Biochemist: The target is the ELMO domain-containing protein from Ixodes ricinus.

Target sequence: MGLLGLDNLVFFASEHTEVARHVLSHSLHPEYGYSFAIVGINLTSLLYHLLVKGKLKSHIFNAVAERPQVEDFHKAYSYIFFEFDKFWLAEKPTDIMEFNRIRDKFEDKLVQMLEKDDCVFKLNVAVKKV

Starting minibinder: SLEILLYLLEVLVKALFAIYRKKMSSEDIKEIKKIVYRELREYVKVNGKPPINKEDEKIIEKRFDEEIKKLLNQ

Backbone model:
Amino acid sequence: MGLLGLDNLVFFASEHTEVARHVLSHSLHPEYGYSFAIVGINLTSLLYHLLVKGKLKSHIFNAVAERPQVEDFHKAYSYIFFEFDKFWLAEKPTDIMEFNRIRDKFEDKLVQMLEKDDCVFKLNVAVKKV
Amino acid sequence: SLEILLYLLEVLVKALFAIYRKKMSSEDIKEIKKIVYRELREYVKVNGKPPINKEDEKIIEKRFDEEIKKLLNQ
């Protein structure tokens, strides 16, 4: 379980390097940074929790081929990590003690997105792709 | 436990190596080491564990060097 979550982090850094570099840079910020690893572990748990509770049905229907694979989980993970980074910064936290509150708000946002029939957790970043 | 810290170290080194890949200078390796050690210390703190002792620090440092060497030889 923890091992899967950390494989997600390596996947994110390897497959979405420019986004991961951006997120890492934000995590290292002296005022509004966060622990890259601790957030990484928490987001794996969050996404896994949504999967087990059947909350990912819309995403799976829209974005996953006939049989879901571990790579599909890694891809959704990469999406939510980037979205969490944006969400954290937009909350303008005053200290790291707000992490649990912001994480819970973020989970609520994800659940609301997943309630839409057209929900897709796929990175569509400003990395220049054709 | 030390086992968890060594696994976390391995993952962080792999991820940071991927992020820094274009420029792998000695300064980049020092920066990666700094980030890895910061993350490990934060992990033990958040989990209410005692600070990493000197013997474990030696094992961690050796493992960091091994992981970096392995990735550089790819």
């Amino acid at each position: 379980m923890g091992l899967l979550g950390l494989d997600n982090l390596v996947f994110f850094a390897s497959e979405h390097t420019e986004v991961a570099r951006h997120v890492l840079s934000h995590s290292l910020h002296p005022e509004y940074g966060y622990s890259f690893a601790i957030v990484g572990i928490n987001l794996t748990s969050l996404l896994y929790h949504l999967l087990v509770k059947g909350k990912l049905k819309s995403h799976i229907f829209n974005a996953v081929a006939e049989r879901p694979q571990v790579e599909d989980f890694h891809k959704a993970y990469s999406y939510i990590f980037f979205e969490f980074d944006k969400f954290w910064l937009a909350e303008k936290p005053t200290d790291i003690m707000e992490f649990n509150r912001i994480r819970d708000k973020f989970e609520d946002k994800l659940v609301q997105m997943l309630e839409k029939d057209d929900c897709v957790f796929k990175l569509n970043v400003a990395v220049k792709k054709v | 436990s030390l086992e968890i810290l060594l696994y976390l170290l391995e993952v962080l080194v792999k991820a940071l190596f991927a992020i820094y890949r274009k420029k792998m200078s000695s300064e980049d390796i020092k920066e990666i080491k700094k980030i890895v050690y910061r993350e490990l210390r934060e992990y033990v703190k958040v989990n209410g564990k005692p600070p990493i002792n000197k013997e474990d620090e030696k094992i961690i440092e050796k493992r960091f060097d091994e992981e970096i060497k392995k990735l550089l030889n790819q």

Structural biologist: Every structure and outcome here is computed, with nothing measured in an assay.

Biochemist: Does changing the binder's isoleucine 19 to serine and glutamate 39 to leucine weaken or strengthen binding?

Structural biologist: It greatly weakens predicted binding, so the start remains the reference, our best design so far. There, Ile19 rests against the target's Ala13, Ala20, Arg21 and Leu24, while Glu39 hydrogen-bonds to target Ser35 and the backbone of Phe36 and Ala37. The mutant cannot be placed reliably, and either change could be responsible.

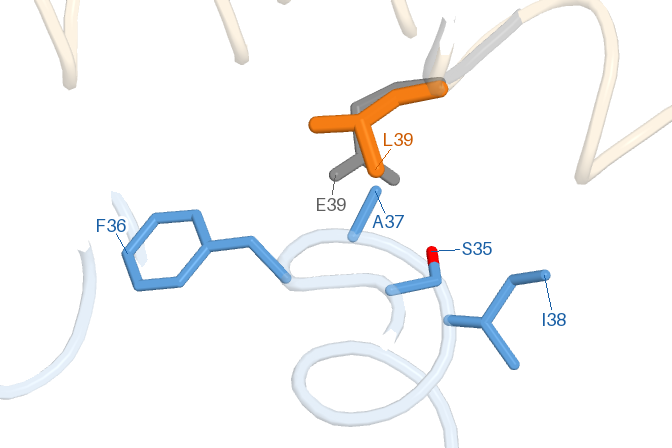
Glutamate 39 to leucine, overlaid on the reference pose, with the old side chain gray, the new one orange and target Ser35 through Ile38 blue. Throughout, dashed lines are the polar contacts of just the one model drawn; the text follows the consensus of the predictions, so the two can differ.

Biochemist: Does the mutant with alanine 15 to proline and glutamate 42 to proline show enhanced affinity?

Structural biologist: No, predicted affinity is sharply diminished. Pro15 sits against target Leu9 and Val10, but position 42 leaves target Ile38, and binder Tyr7 shifts from target Leu3 and Leu6 to Gly2. Each binder helix receives a proline, which probably distorts it.

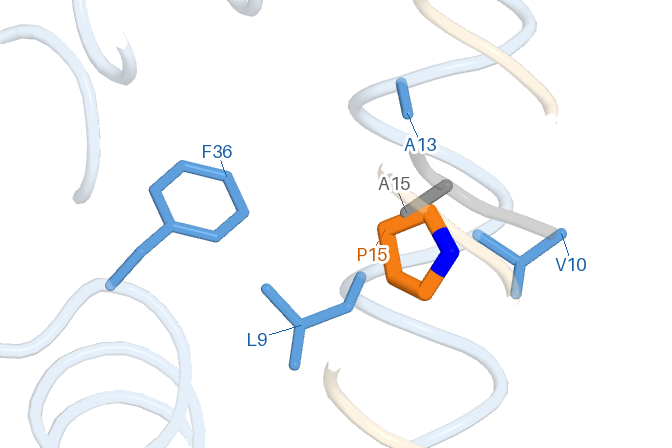
Alanine 15 to proline, beside target Leu9, Val10, Ala13 and Phe36.

Biochemist: Does binding rise after tyrosine 7 to arginine and glutamate 42 to phenylalanine?

Structural biologist: No, it stays about flat in the prediction. Arg7 gives up tyrosine's packing and backbone hydrogen bond with target Leu3 but forms a salt bridge with target Asp7. Phe42 keeps target Ile38 and adds Ser35. Gains and losses may cancel, and the reference stands.

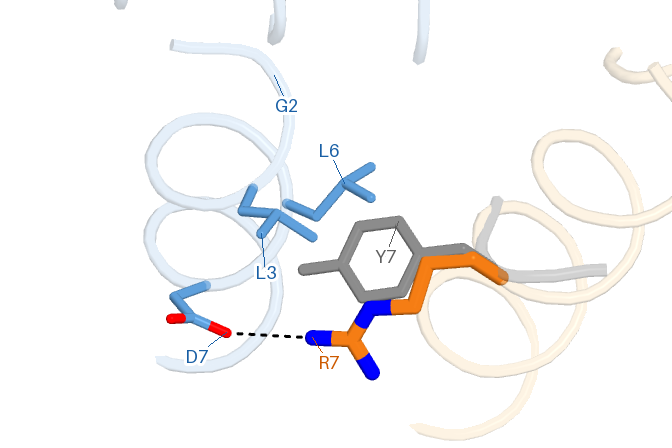
Tyrosine 7 to arginine, with target Gly2, Leu3, Leu6 and Asp7.

Biochemist: What is your best estimate for leucine 16 to methionine with glutamate 39 to tyrosine?

Structural biologist: Much weaker binding, by this estimate, with no dependable bound arrangement. In the reference, Leu16 leans on target Leu24. Tyrosine probably cannot reproduce Glu39's hydrogen bonds around target Ser35, though methionine may contribute to the loss.

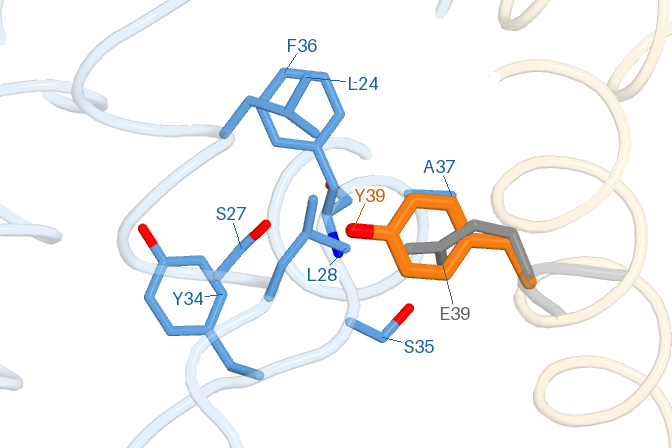
Glutamate 39 to tyrosine, overlaid on the reference pose near target Leu28, Ser35, Phe36 and Ala37.

Biochemist: Do lysine 23 to asparagine and valine 46 to tyrosine weaken or strengthen binding?

Structural biologist: They strengthen predicted binding, and this mutant becomes the reference. Loop position 23 has no lasting target contact either way. Tyr46, on the second helix, lies against target Ile38 as valine does, while binder Val11 loses target Val10. The larger ring may cover Ile38 better, but neither change is tested alone.

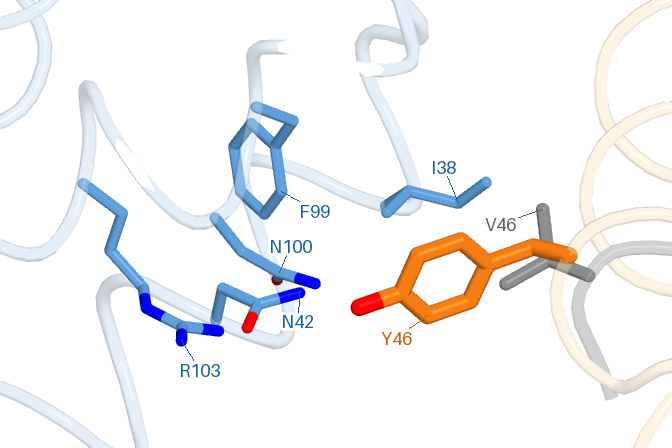
Valine 46 to tyrosine, with target Ile38, Asn42, Phe99, Asn100 and Arg103.

Biochemist: Is affinity enhanced over that reference by tyrosine 7 to aspartate and glutamate 39 to histidine?

Structural biologist: No, computed affinity is greatly diminished. Asp7 keeps target Leu3 but loses Leu6. His39 still hydrogen-bonds to the target's Phe36 backbone, but no longer to Ser35 or Ala37. A carboxylate seems better suited to these clustered donors, and a charge beside the target's leucines may also cost something.

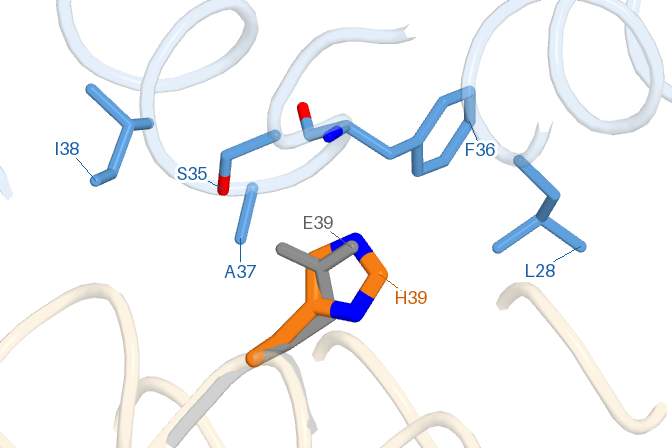
Glutamate 39 to histidine, with target Leu28 and Ser35 through Ile38.

Biochemist: Tell me whether binding rises after leucine 8 to phenylalanine and alanine 18 to serine.

Structural biologist: No, it is predicted to fall. Phe8 retains target Ile41 and reaches Leu6 and Ala37, while Ser18 retains target Ala13 and reaches Ser14. These added contacts do not explain the decline.

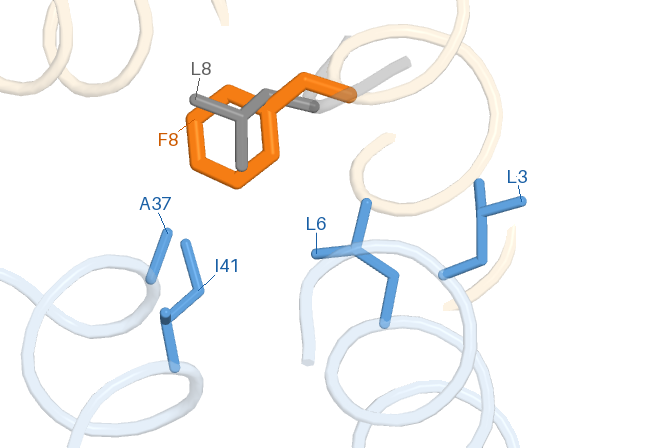
Leucine 8 to phenylalanine, among target Leu3, Leu6, Ala37 and Ile41.

Biochemist: Would you expect leucine 16 to glutamate and tyrosine 20 to lysine to strengthen, weaken or preserve binding?

Structural biologist: Weaken it severely, by this estimate, and no convincing complex emerges. In the reference, Leu16 meets target Leu24 and Tyr20 grazes it. Charged side chains are plausibly poor partners for that hydrophobic spot.

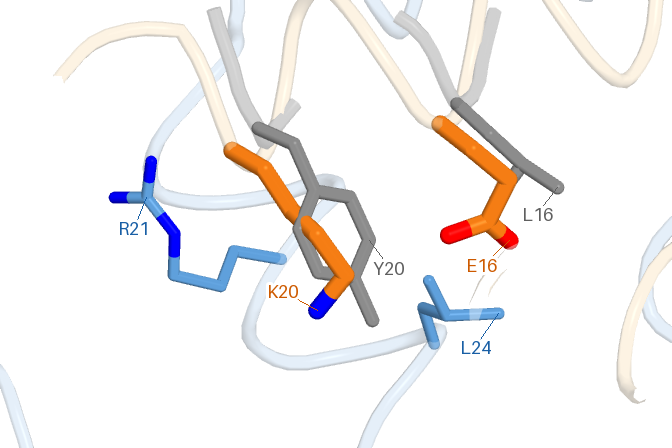
Leucine 16 to glutamate and tyrosine 20 to lysine, with target Arg21 and Leu24.

Biochemist: Is binding weaker or stronger with leucine 16 to valine and isoleucine 19 to threonine?

Structural biologist: Far weaker, as modelled. Val16 still reaches target Leu24. Thr19 keeps target Ala20 and Arg21, including the hydrogen bond from its own backbone to Arg21, but loses Ala13 and Leu24. This suggests that the patch needs more hydrophobic bulk than the pair supplies.

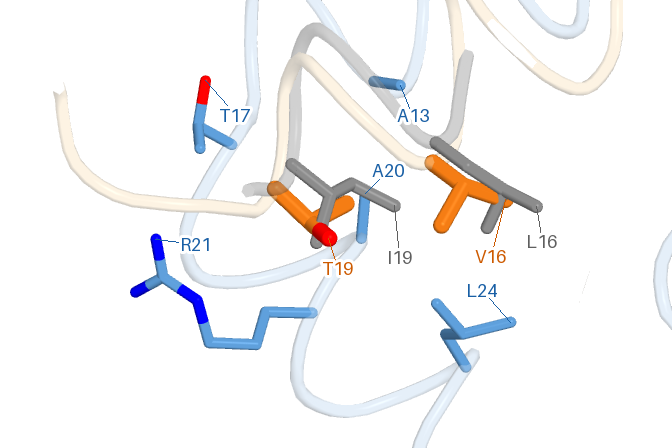
Leucine 16 to valine and isoleucine 19 to threonine, with target Ala13, Ala20, Arg21 and Leu24.

Biochemist: Does leucine 16 to valine paired with glutamate 39 to serine enhance affinity?

Structural biologist: No, predicted affinity is diminished. Val16 now only brushes target Leu24. Ser39 just skims target Ala37, apparently too short for glutamate's hydrogen bonds. Binder Tyr46 gains a hydrogen bond to target Asn100, but the reference stays ahead.

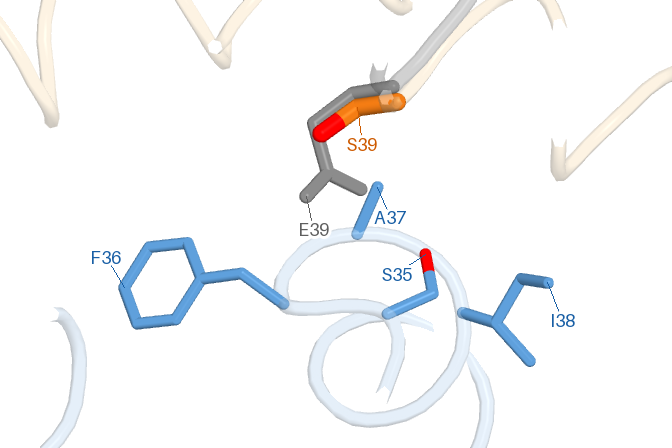
Glutamate 39 to serine, beside target Ser35 through Ile38.

Biochemist: Does binding rise after valine 11 to alanine and tyrosine 43 to phenylalanine?

Structural biologist: Yes, predicted binding rises, and both changes join the reference. Ala11 keeps target Leu6 but loses Leu9, Phe43 only grazes target Ile41 and Ile38, and binder Tyr7 leaves target Leu6. However, binder Tyr46 gains a hydrogen bond to target Asn42. Trimming these side chains may let the helices settle differently.

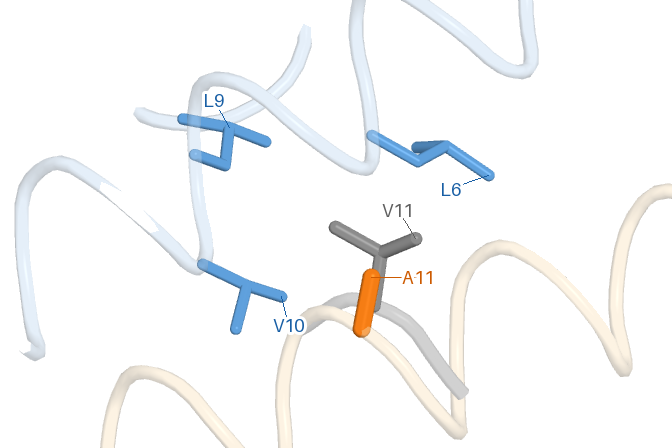
Valine 11 to alanine, facing target Leu6, Leu9 and Val10.

Biochemist: What do you estimate for isoleucine 19 to leucine and glutamate 42 to alanine?

Structural biologist: Binding weakens, by this estimate. Leu19 keeps isoleucine's partners and adds target Thr17, while position 42 stays at the margin of target Ser35 and Ile38. The contacts offer no clear cause, though isoleucine's shape may fit better.

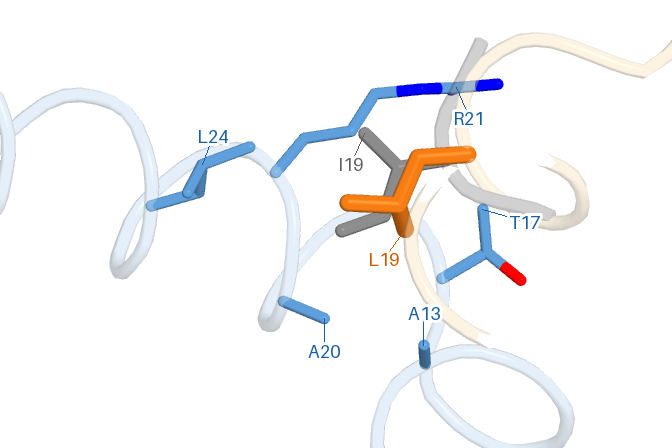
Isoleucine 19 to leucine, with target Ala13, Thr17, Ala20, Arg21 and Leu24.

Biochemist: And does isoleucine 19 to leucine with glutamate 42 to valine weaken or strengthen it?

Structural biologist: It weakens predicted binding greatly. Leu19 behaves as before, but binder Tyr7 loses target Leu3, and Tyr46 loses its bond to target Asn42. Only position 42 differs from the previous mutant, so valine appears costlier than alanine, perhaps because its branching suits a helix less well.

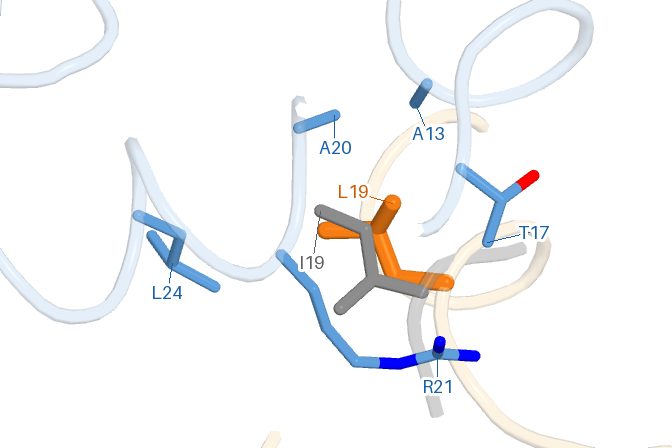
Isoleucine 19 to leucine in this mutant, amid target Ala13, Thr17, Ala20, Arg21 and Leu24.

Biochemist: Does the mutant with arginine 38 to lysine and glutamate 42 to aspartate have enhanced affinity?

Structural biologist: No, computed affinity is comparable, and the reference is kept. Position 38 trades a faint contact with target Leu28 for faint ones with Tyr34 and Ser35, while Asp42 still skims target Ser35 and Ile38. Preserving charge at the interface's edge probably disturbs little.

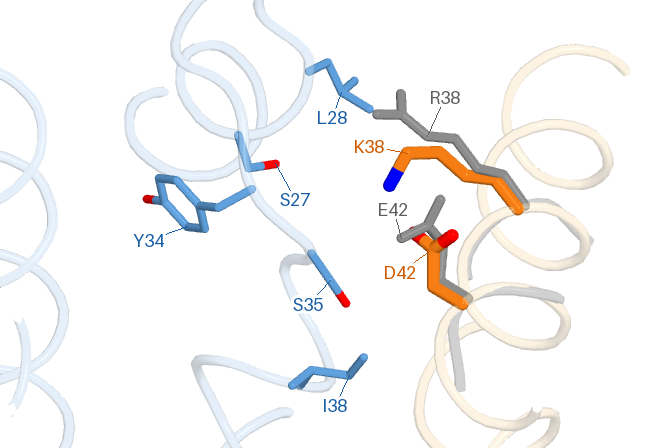
Arginine 38 to lysine and glutamate 42 to aspartate, near target Leu28, Tyr34, Ser35 and Ile38.

Biochemist: Tell me whether binding rises after alanine 18 to glycine and glutamate 39 to tyrosine.

Structural biologist: No, predicted binding falls steeply, and the binder's placement becomes uncertain. Glycine removes the methyl that meets target Ala13 and may loosen the helix. Tyrosine again removes the carboxylate that engages target Ser35 through Ala37, a likely but unisolated cause.

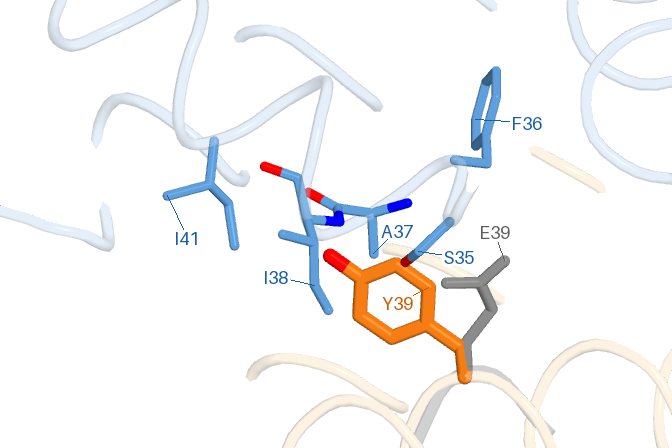
Glutamate 39 to tyrosine, overlaid on the reference pose beside target Ser35 through Ile38 and Ile41.

Biochemist: Would glutamate 3 to leucine and isoleucine 4 to proline strengthen, weaken or preserve binding?

Structural biologist: Strengthen it, by this estimate, making this mutant the reference. Neither position has a persistent target contact before or after, so contacts cannot explain the gain. Proline is generally easier to accommodate in a helix's first turn than in its middle.

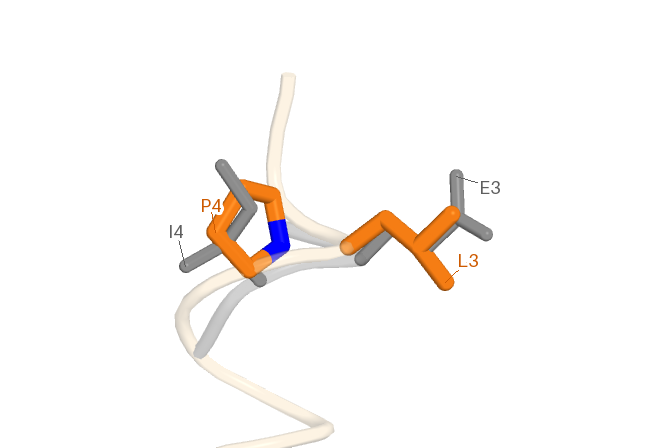
Glutamate 3 to leucine and isoleucine 4 to proline, with no target residue close enough to show.

Biochemist: Do leucine 8 to methionine and alanine 11 to leucine weaken or strengthen binding?

Structural biologist: They weaken it in the prediction. Met8 engages target Leu6 more fully, Leu11 adds target Val10, and binder Ala15 presses on target Leu9 and Val10. Together with the earlier valine replacement, this hints that position 11 is best kept small, although both mutants carry another change.

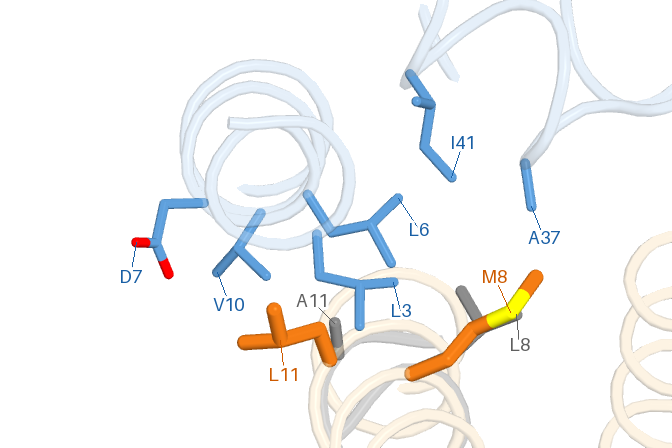
Leucine 8 to methionine and alanine 11 to leucine, near target Leu6, Val10, Ala37 and Ile41.

Biochemist: Is affinity enhanced by alanine 15 to isoleucine and arginine 38 to serine?

Structural biologist: No, modelled affinity is diminished. Ile15 contacts target Leu9, Val10, Ala13 and Phe36, but binder Ala18 and Ile19 lose target Ala13, and Glu39 loses its packing against target Ala37. The larger side chain may prop the surfaces apart. Ser38 also gives up arginine's light touch on target Ser27 and Leu28.

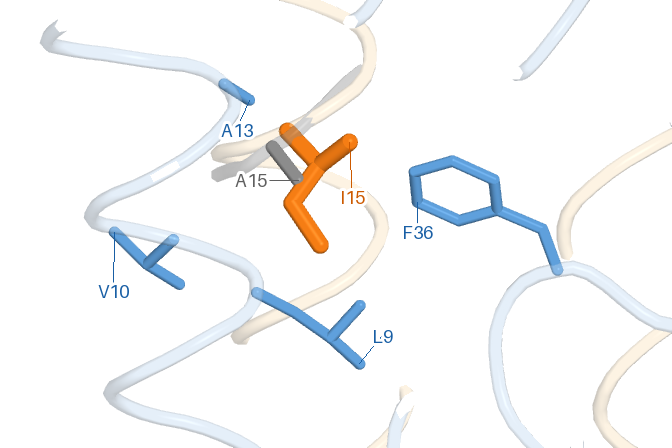
Alanine 15 to isoleucine, among target Leu9, Val10, Ala13 and Phe36.

Biochemist: Does binding rise after leucine 2 to isoleucine and asparagine 53 to serine?

Structural biologist: No, predicted binding is about level, and the reference holds. Position 2 in the first helix and position 53 in a loop make no sustained target contact with either side chain, which fits that result.

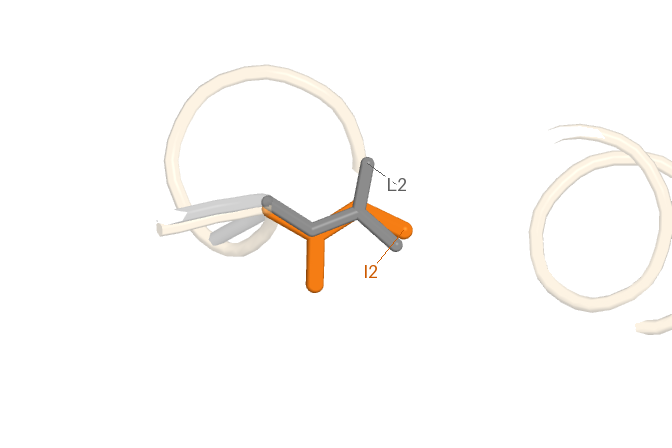
Leucine 2 to isoleucine, with no target residue near enough to draw.

Biochemist: Which design is best overall?

Structural biologist: The one carrying glutamate 3 to leucine, isoleucine 4 to proline, valine 11 to alanine, lysine 23 to asparagine, tyrosine 43 to phenylalanine and valine 46 to tyrosine. It is predicted to bind far better than the start, with a confidently modelled interface.

Its sequence: SLLPLLYLLEALVKALFAIYRKNMSSEDIKEIKKIVYRELREFVKYNGKPPINKEDEKIIEKRFDEEIKKLLNQ

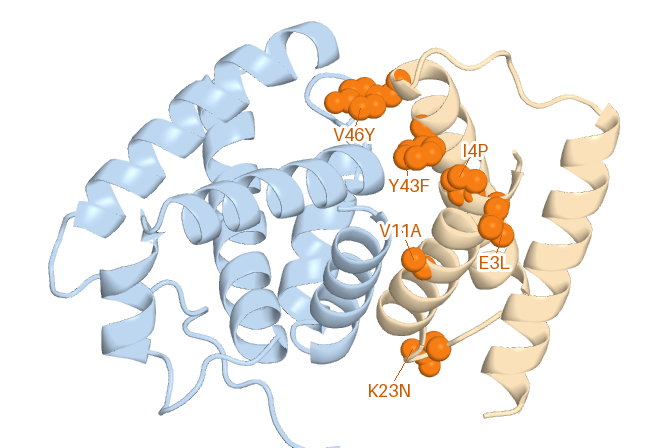
The whole final complex, with the target pale blue, the binder pale orange and side chains that differ from the start as orange spheres.

Biochemist: So what does this target want from a binder?

Structural biologist: The predictions favor a largely hydrophobic face on the first helix. Ile19 spans target Ala13, Ala20, Arg21 and Leu24, supported by Leu16 on target Leu24, Leu12 on target Ala37 and Tyr7 on target Leu3. Alanine seems to suit binder positions 11, 15 and 18, where mutants with larger side chains add contacts yet fare worse.

On the second helix, they favor Glu39, hydrogen-bonded to target Ser35 and the backbone of Phe36 and Ala37. In the final model, binder Ile35 meets target Leu28, Phe43 meets target Ile41, and Tyr46 covers target Ile38 while bonding to Asn42.

Because the changes come in pairs, these individual preferences are inferences. Still, the predictions argue against replacing Glu39 or Ile19, putting charges beside target Leu24, crowding the alanine positions, or placing proline in the middle of a helix.